Scientist: How does a nanobody grip a small greasy patch surrounded by charges of both signs? This site on the hydrogenase maturation factor HypC sets valines and exposed backbone among glutamates, an arginine and a lysine.

The target sequence is: MCLGIPGRIVKIDDADKRLATVDVSGVKRQVNVACIIDDDNPIETCVGEWVLVHVGFAMSRIDEAEAAETLRILHELGEAQAEMEAMRASGLQ

The starting nanobody is: QVQLVESGGGLVQAEGSLRLSCLVSGDWDSIEAMGWYRQAPGKQREFVARIYKSGLTKYADSVRGRFTISKDNSKKTLYLQMGSLQPEDTAVYYCRLIPYDIYWGQGTQVTVSS

Folding the sequences together gives this model.
């Protein structure tokens, strides 16, 4: 089971498909940003923003302090998280 | 790849003005957004302003109305015009180029005396 993971959006990959690149602790992933854009917050404004990433989507915008606190908590949960991910991956085989 | 040099910092009296510059070399067109952050002694770095490729801007609440971010594509230069400066604006100011902002440079010092 995966918790929401903070990442920072660094590039818009495809505006029509609402895809952007997020940097999660140095590892870049592509995510869908449809949940965090609207007429007042066009897709371009995602660049430089911190977001919570879940299941390939940017679920919400968060500030830098919130991102840092969440990453700290996730680091402390690392053993439990890794065991849960291993159980999930094993079930998919 | 890109490189940058910040300049324009200095000592200024309260209510004064300064203009910071960030001269970029390399692939200007690959930069997705450009901005300024600052760090005061003993405090965490904080966002100041950002300008996107389209010219849209975003400002921290603490500087809205006093600072103006702009860019000059022909000179490959990002600017921060700072007006109505207060002692609380004293910090090292850093130019940040997304996605080329993994490491922090030396920045440019702004000191506002009362």

Colleague: It has to cover nonpolar surface while finding partners for the polar groups it buries. Every structure and outcome here is a computed prediction, with no experimental measurement behind it. Numbering runs sequentially along each chain rather than following an antibody scheme, and each design modifies the best so far, the template.

Scientist: What happens on changing binder lysine 53 to arginine, in CDR2?

Colleague: Predicted binding is essentially unchanged, so the template stays. Both side chains only graze target Glu44, which suggests that exchanging one positive group for another matters little here.

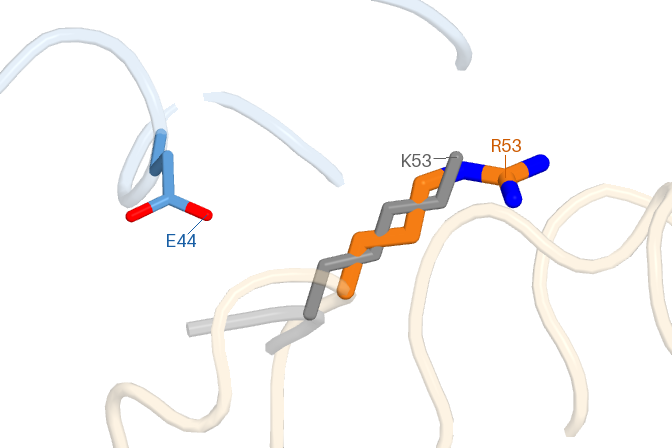
Lysine 53 to arginine beside target Glu44, with the old side chain gray, the new one orange and the target blue. The close-ups each come from a single predicted structure, whose polar contacts are dashed; the discussion ignores those that don't recur across predictions.

Scientist: And serine 54 to tyrosine, with proline 99 to tyrosine?

Colleague: That design ranks far lower. In the template, Ser54 of CDR2 hydrogen-bonds to target Glu44 through both backbone and side chain, while Pro99 of CDR3 rests against target Val10. The variant has no reliable predicted placement. Two large rings may be hard to accommodate, but their effects cannot be separated.

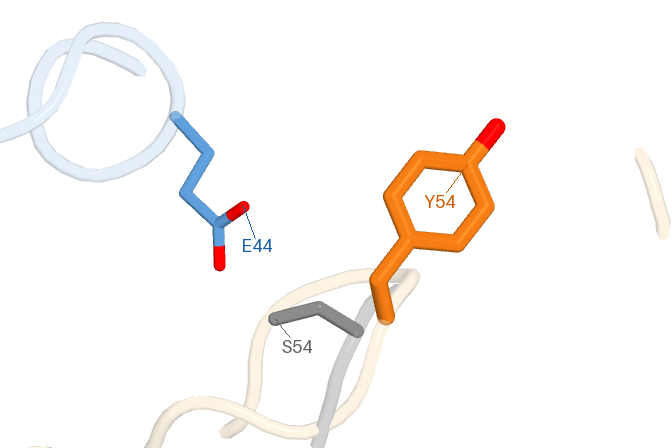
Serine 54 to tyrosine, shown with target Glu44.

Scientist: What about glutamate 32 to isoleucine and arginine 50 to histidine?

Colleague: The modelled interface deteriorates sharply, and the binding position becomes uncertain. Binder Glu32, in CDR1, lies against target Lys11. Binder Arg50, in CDR2, covers target Gly48 and forms a salt bridge with Glu49 beside it. A shorter, mostly neutral histidine would probably lose that bridge, though either change could contribute.

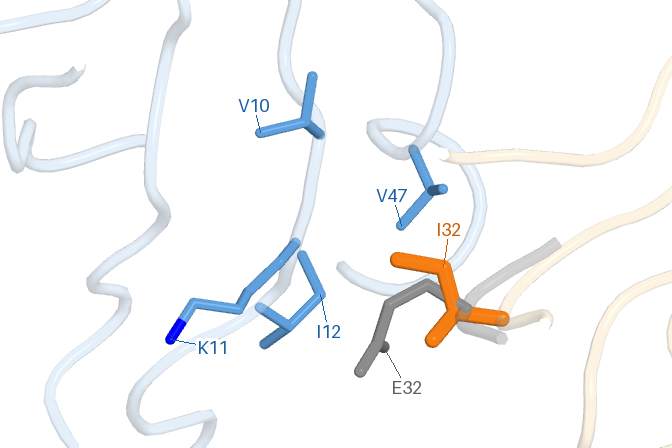
Glutamate 32 to isoleucine, with target Val10, Lys11, Ile12 and Val47.

Scientist: How does leucine 56 to proline fare alongside isoleucine 98 to arginine?

Colleague: Predicted binding is greatly reduced. Binder Leu56 only skims the target, whereas Ile98, in CDR3, sits on the target's Val10, Val47 and Gly48. Arginine would bring charge onto that nonpolar patch, and proline might distort CDR2. Both explanations are inferences, since no dependable complex emerges.

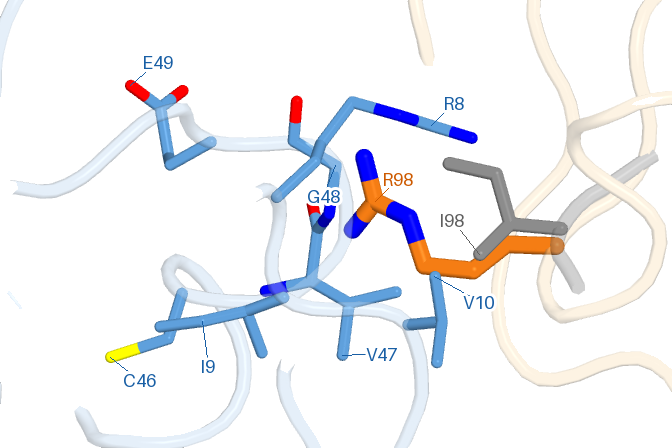
Isoleucine 98 to arginine, overlaid on the template's pose near target Arg8, Val10, Val47 and Gly48.

Scientist: Suppose we change alanine 33 to asparagine, in CDR1?

Colleague: It ranks about level, and alanine stays. Packing against target Val47 gives way to a hydrogen bond with that residue's backbone, and the nanobody shifts. Its Leu56 reaches target Pro42 and its Lys58 bonds to the backbone of target Asp40, but other contacts go, including the Arg50 bridge to target Glu49. Gains and losses seem to cancel.

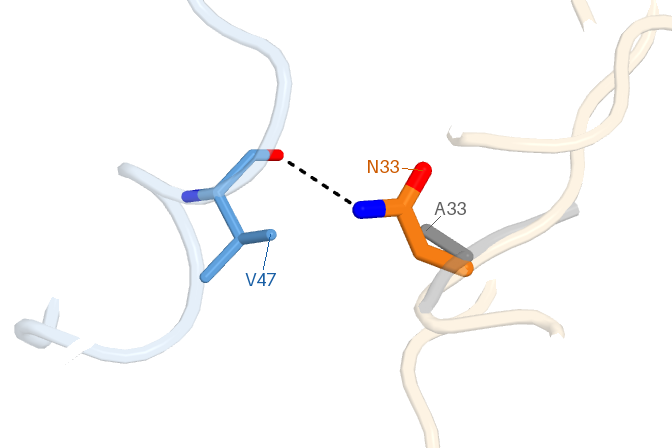
Alanine 33 to asparagine beside target Val47, with the old binder overlaid on the new pose.

Scientist: What of glutamate 32 to arginine with tyrosine 52 to asparagine?

Colleague: It is far inferior by the score, with no trustworthy pose. In CDR2, the template's Tyr52 lies across target Glu44, Thr45 and Val47 and bonds to the backbone of Thr45. Asparagine would cover much less, while arginine at 32 might repel target Lys11.

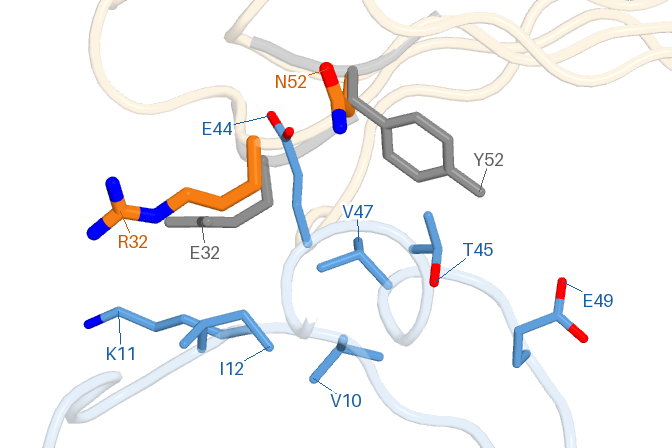
Glutamate 32 to arginine and tyrosine 52 to asparagine, overlaid on the template's pose with target Lys11, Glu44, Thr45 and Val47.

Scientist: And tyrosine 52 to tryptophan?

Colleague: The modelled interface improves, and this becomes the template. Trp52 still lies against target Glu44 and Thr45, but its hydrogen bonds now go to the target backbone at Glu44 and Val47 instead of Thr45. Binder Arg50 also gains a bond to the backbone of target Gly48. The larger residue apparently makes better use of this exposed main chain.

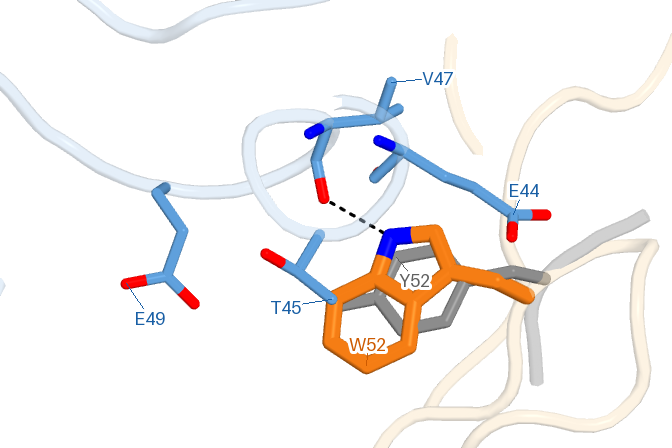
Tyrosine 52 to tryptophan, with target Glu44, Thr45, Val47 and Glu49.

Scientist: What does aspartate 101 to serine do, in CDR3?

Colleague: That design ranks lower. Asp101 forms a salt bridge with target Arg8, while serine finds no lasting contact. Binder Arg50 also ends up near Arg8, so in this template the acid probably helps offset a cluster of positive charge.

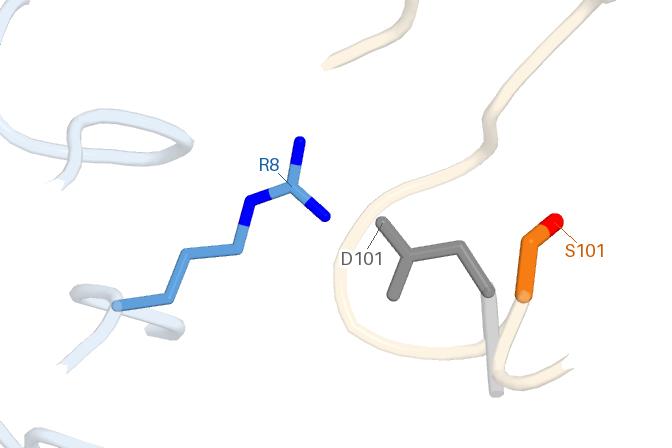
Aspartate 101 to serine, shown with target Arg8.

Scientist: How about lysine 53 to asparagine plus isoleucine 98 to tryptophan?

Colleague: Predicted binding is greatly improved, and both changes enter the template. Trp98 keeps the contacts with target Val10, Val47 and Gly48 and extends to Arg8, whose flat charged group can suit an aromatic ring. Asn53 hardly meets target Glu44, losing the backbone hydrogen bond that Lys53 makes in the preceding template.

Elsewhere, binder Glu32 bonds to the backbone of target Ile12, and framework Tyr37 bonds to target Arg8. That arginine loses its bridge to binder Asp101 and lies near binder Arg50. Broader coverage by tryptophan is a plausible explanation, but neither change is tested alone.

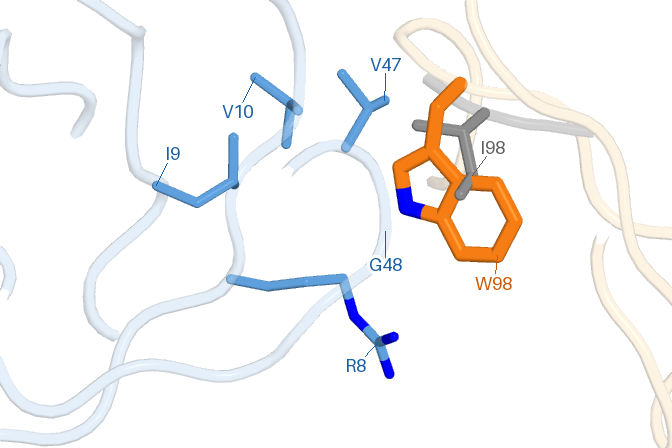
Isoleucine 98 to tryptophan, with target Arg8, Ile9, Val10, Val47 and Gly48.

Scientist: What follows from asparagine 53 to proline and isoleucine 102 to phenylalanine?

Colleague: The design is superior by the score, so both are carried forward. Position 53 only brushes target Glu44 either way, and position 102, in CDR3, has no persistent target contact before or after. Proline might stiffen CDR2, but the contacts do not explain the gain.

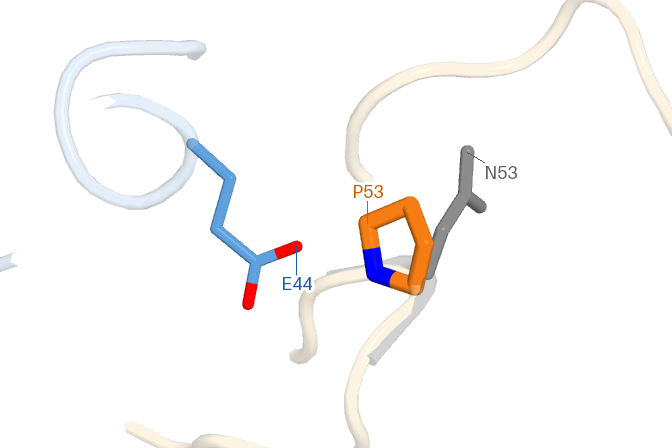
Asparagine 53 to proline beside target Glu44.

Scientist: And aspartate 101 to glutamate?

Colleague: Predicted binding stays about the same, and the template keeps aspartate. By now Asp101 scarcely reaches target Arg8 and Val10. The longer glutamate leans on Val10 and forms a salt bridge with target Lys28, but also approaches target Asp23. Repulsion may offset the new attraction.

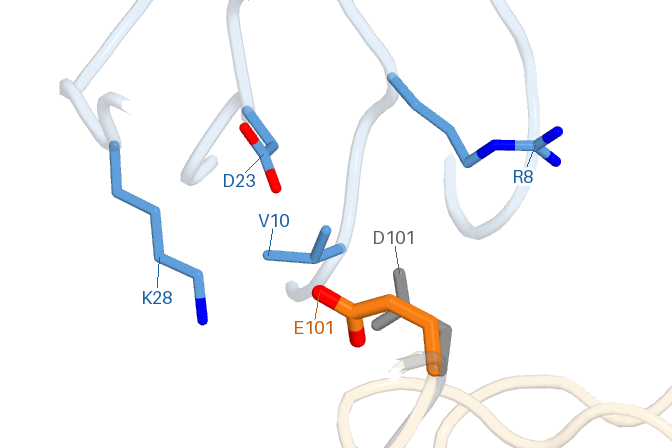
Aspartate 101 to glutamate, with target Arg8, Val10, Asp23 and Lys28.

Scientist: What about glutamate 32 to proline with arginine 50 to glycine?

Colleague: It ranks far lower and cannot be placed on the target with confidence. The template's Glu32 touches target Lys11 and Val47 and bonds to the backbone of Ile12, an arrangement proline may disrupt. Glycine removes the whole side chain that reaches target Gly48 and Glu49. Either loss could matter.

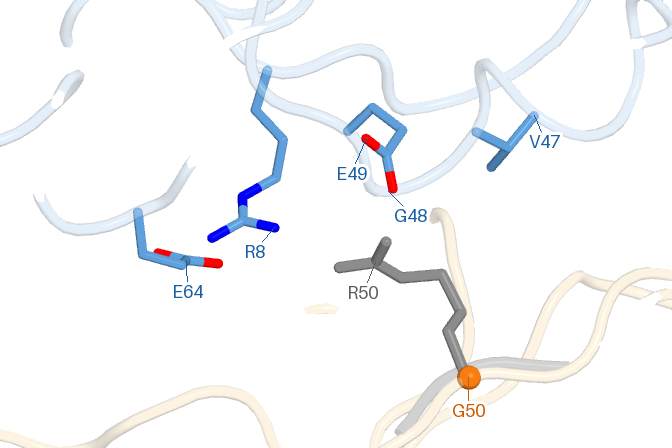
Arginine 50 to glycine, overlaid on the template's pose near target Arg8, Gly48 and Glu49.

Scientist: Suppose we take arginine 50 to tyrosine and aspartate 101 to glutamate?

Colleague: The modelled interface deteriorates markedly. Tyr50 keeps a bond to the backbone of target Gly48 and touches Glu49, but cannot form a salt bridge. Glu101 again meets target Val10 near Asp23, this time without the Lys28 bridge. Since glutamate alone makes little difference, losing arginine is the likelier cause, even though that removes a like charge near target Arg8.

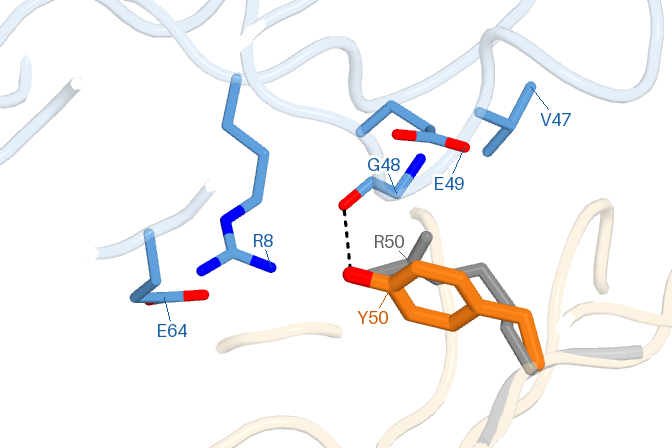
Arginine 50 to tyrosine, with target Arg8, Gly48 and Glu49.

Scientist: How do arginine 50 to asparagine and proline 99 to serine fare?

Colleague: Together they are far inferior by the score. Neither new residue holds a target contact, so the Glu49 bridge goes, as does proline's packing, which in this template is against target Lys11. The nanobody moves, losing its bonds to target Ile12 and Arg8. New bonds from binder Lys58 to target Asp40 and Asn41, and from binder Trp98 to the backbone of target Val10, apparently cannot compensate.

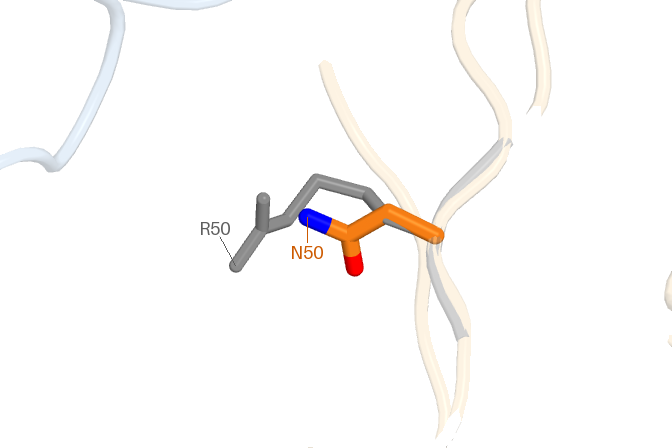
Arginine 50 to asparagine, with the old binder overlaid on the new pose.

Scientist: What does serine 54 to tyrosine do by itself?

Colleague: Predicted binding is strongly reduced. Tyrosine rests against target Glu44 but loses serine's hydrogen bonds to it, and added contact between binder Leu56 and target Thr45 does not make up the difference. This glutamate seems to prefer a compact hydrogen-bond donor to a ring.

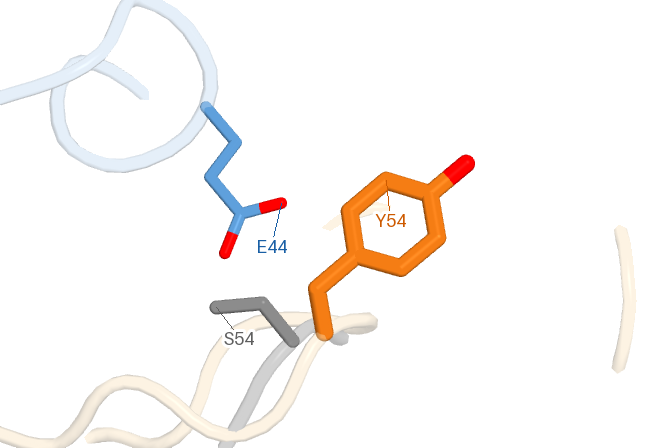
Serine 54 to tyrosine beside target Glu44.

Scientist: And serine 54 to valine with proline 99 to serine?

Colleague: That design ranks much lower, and its pose is unresolved. Valine is small but has no hydroxyl for target Glu44, while serine at 99 may loosen the loop beside target Lys11. Their shares of the loss are unknown.

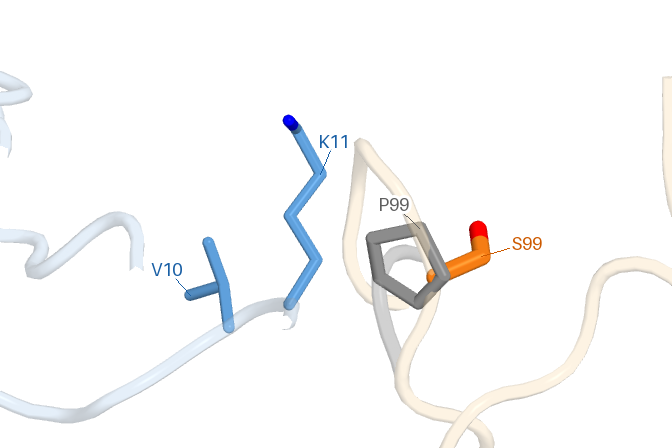
Proline 99 to serine, overlaid on the template's pose with target Val10 and Lys11.

Scientist: Which design comes out best overall?

Colleague: The one combining tyrosine 52 to tryptophan, lysine 53 to proline, isoleucine 98 to tryptophan and isoleucine 102 to phenylalanine. It ranks far above the start, and its interface is confidently predicted.

Its sequence is: QVQLVESGGGLVQAEGSLRLSCLVSGDWDSIEAMGWYRQAPGKQREFVARIWPSGLTKYADSVRGRFTISKDNSKKTLYLQMGSLQPEDTAVYYCRLWPYDFYWGQGTQVTVSS

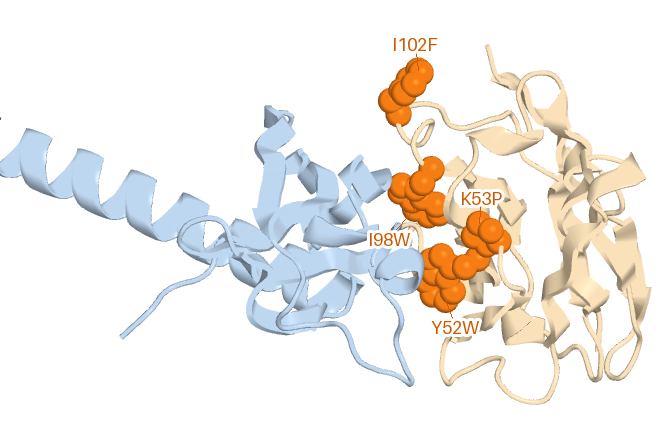
The whole final complex, with the target pale blue, the binder pale orange and side chains that differ from the start as orange spheres.

Scientist: So what does this target want from a binder?

Colleague: The predictions favor two broad aromatic residues: Trp52 along target Glu44 and Thr45, bonding to exposed backbone, and probably Trp98 across target Val10, Val47, Gly48 and Arg8. Around them, they favor a long positive side chain at binder position 50 for target Glu49, which binder Lys58 also pairs with, and a small hydroxyl at 54 for target Glu44. Binder Pro53 and Phe102 help as a pair for unclear reasons. Binder Glu32 and Pro99 look worth keeping, though they are only replaced alongside other changes, and either acid serves at 101.

The predictions disfavor bulk at 54 and every design that gives up Arg50. More tentatively, they argue against shrinking 52 or putting a charge at 98, over the target's valines.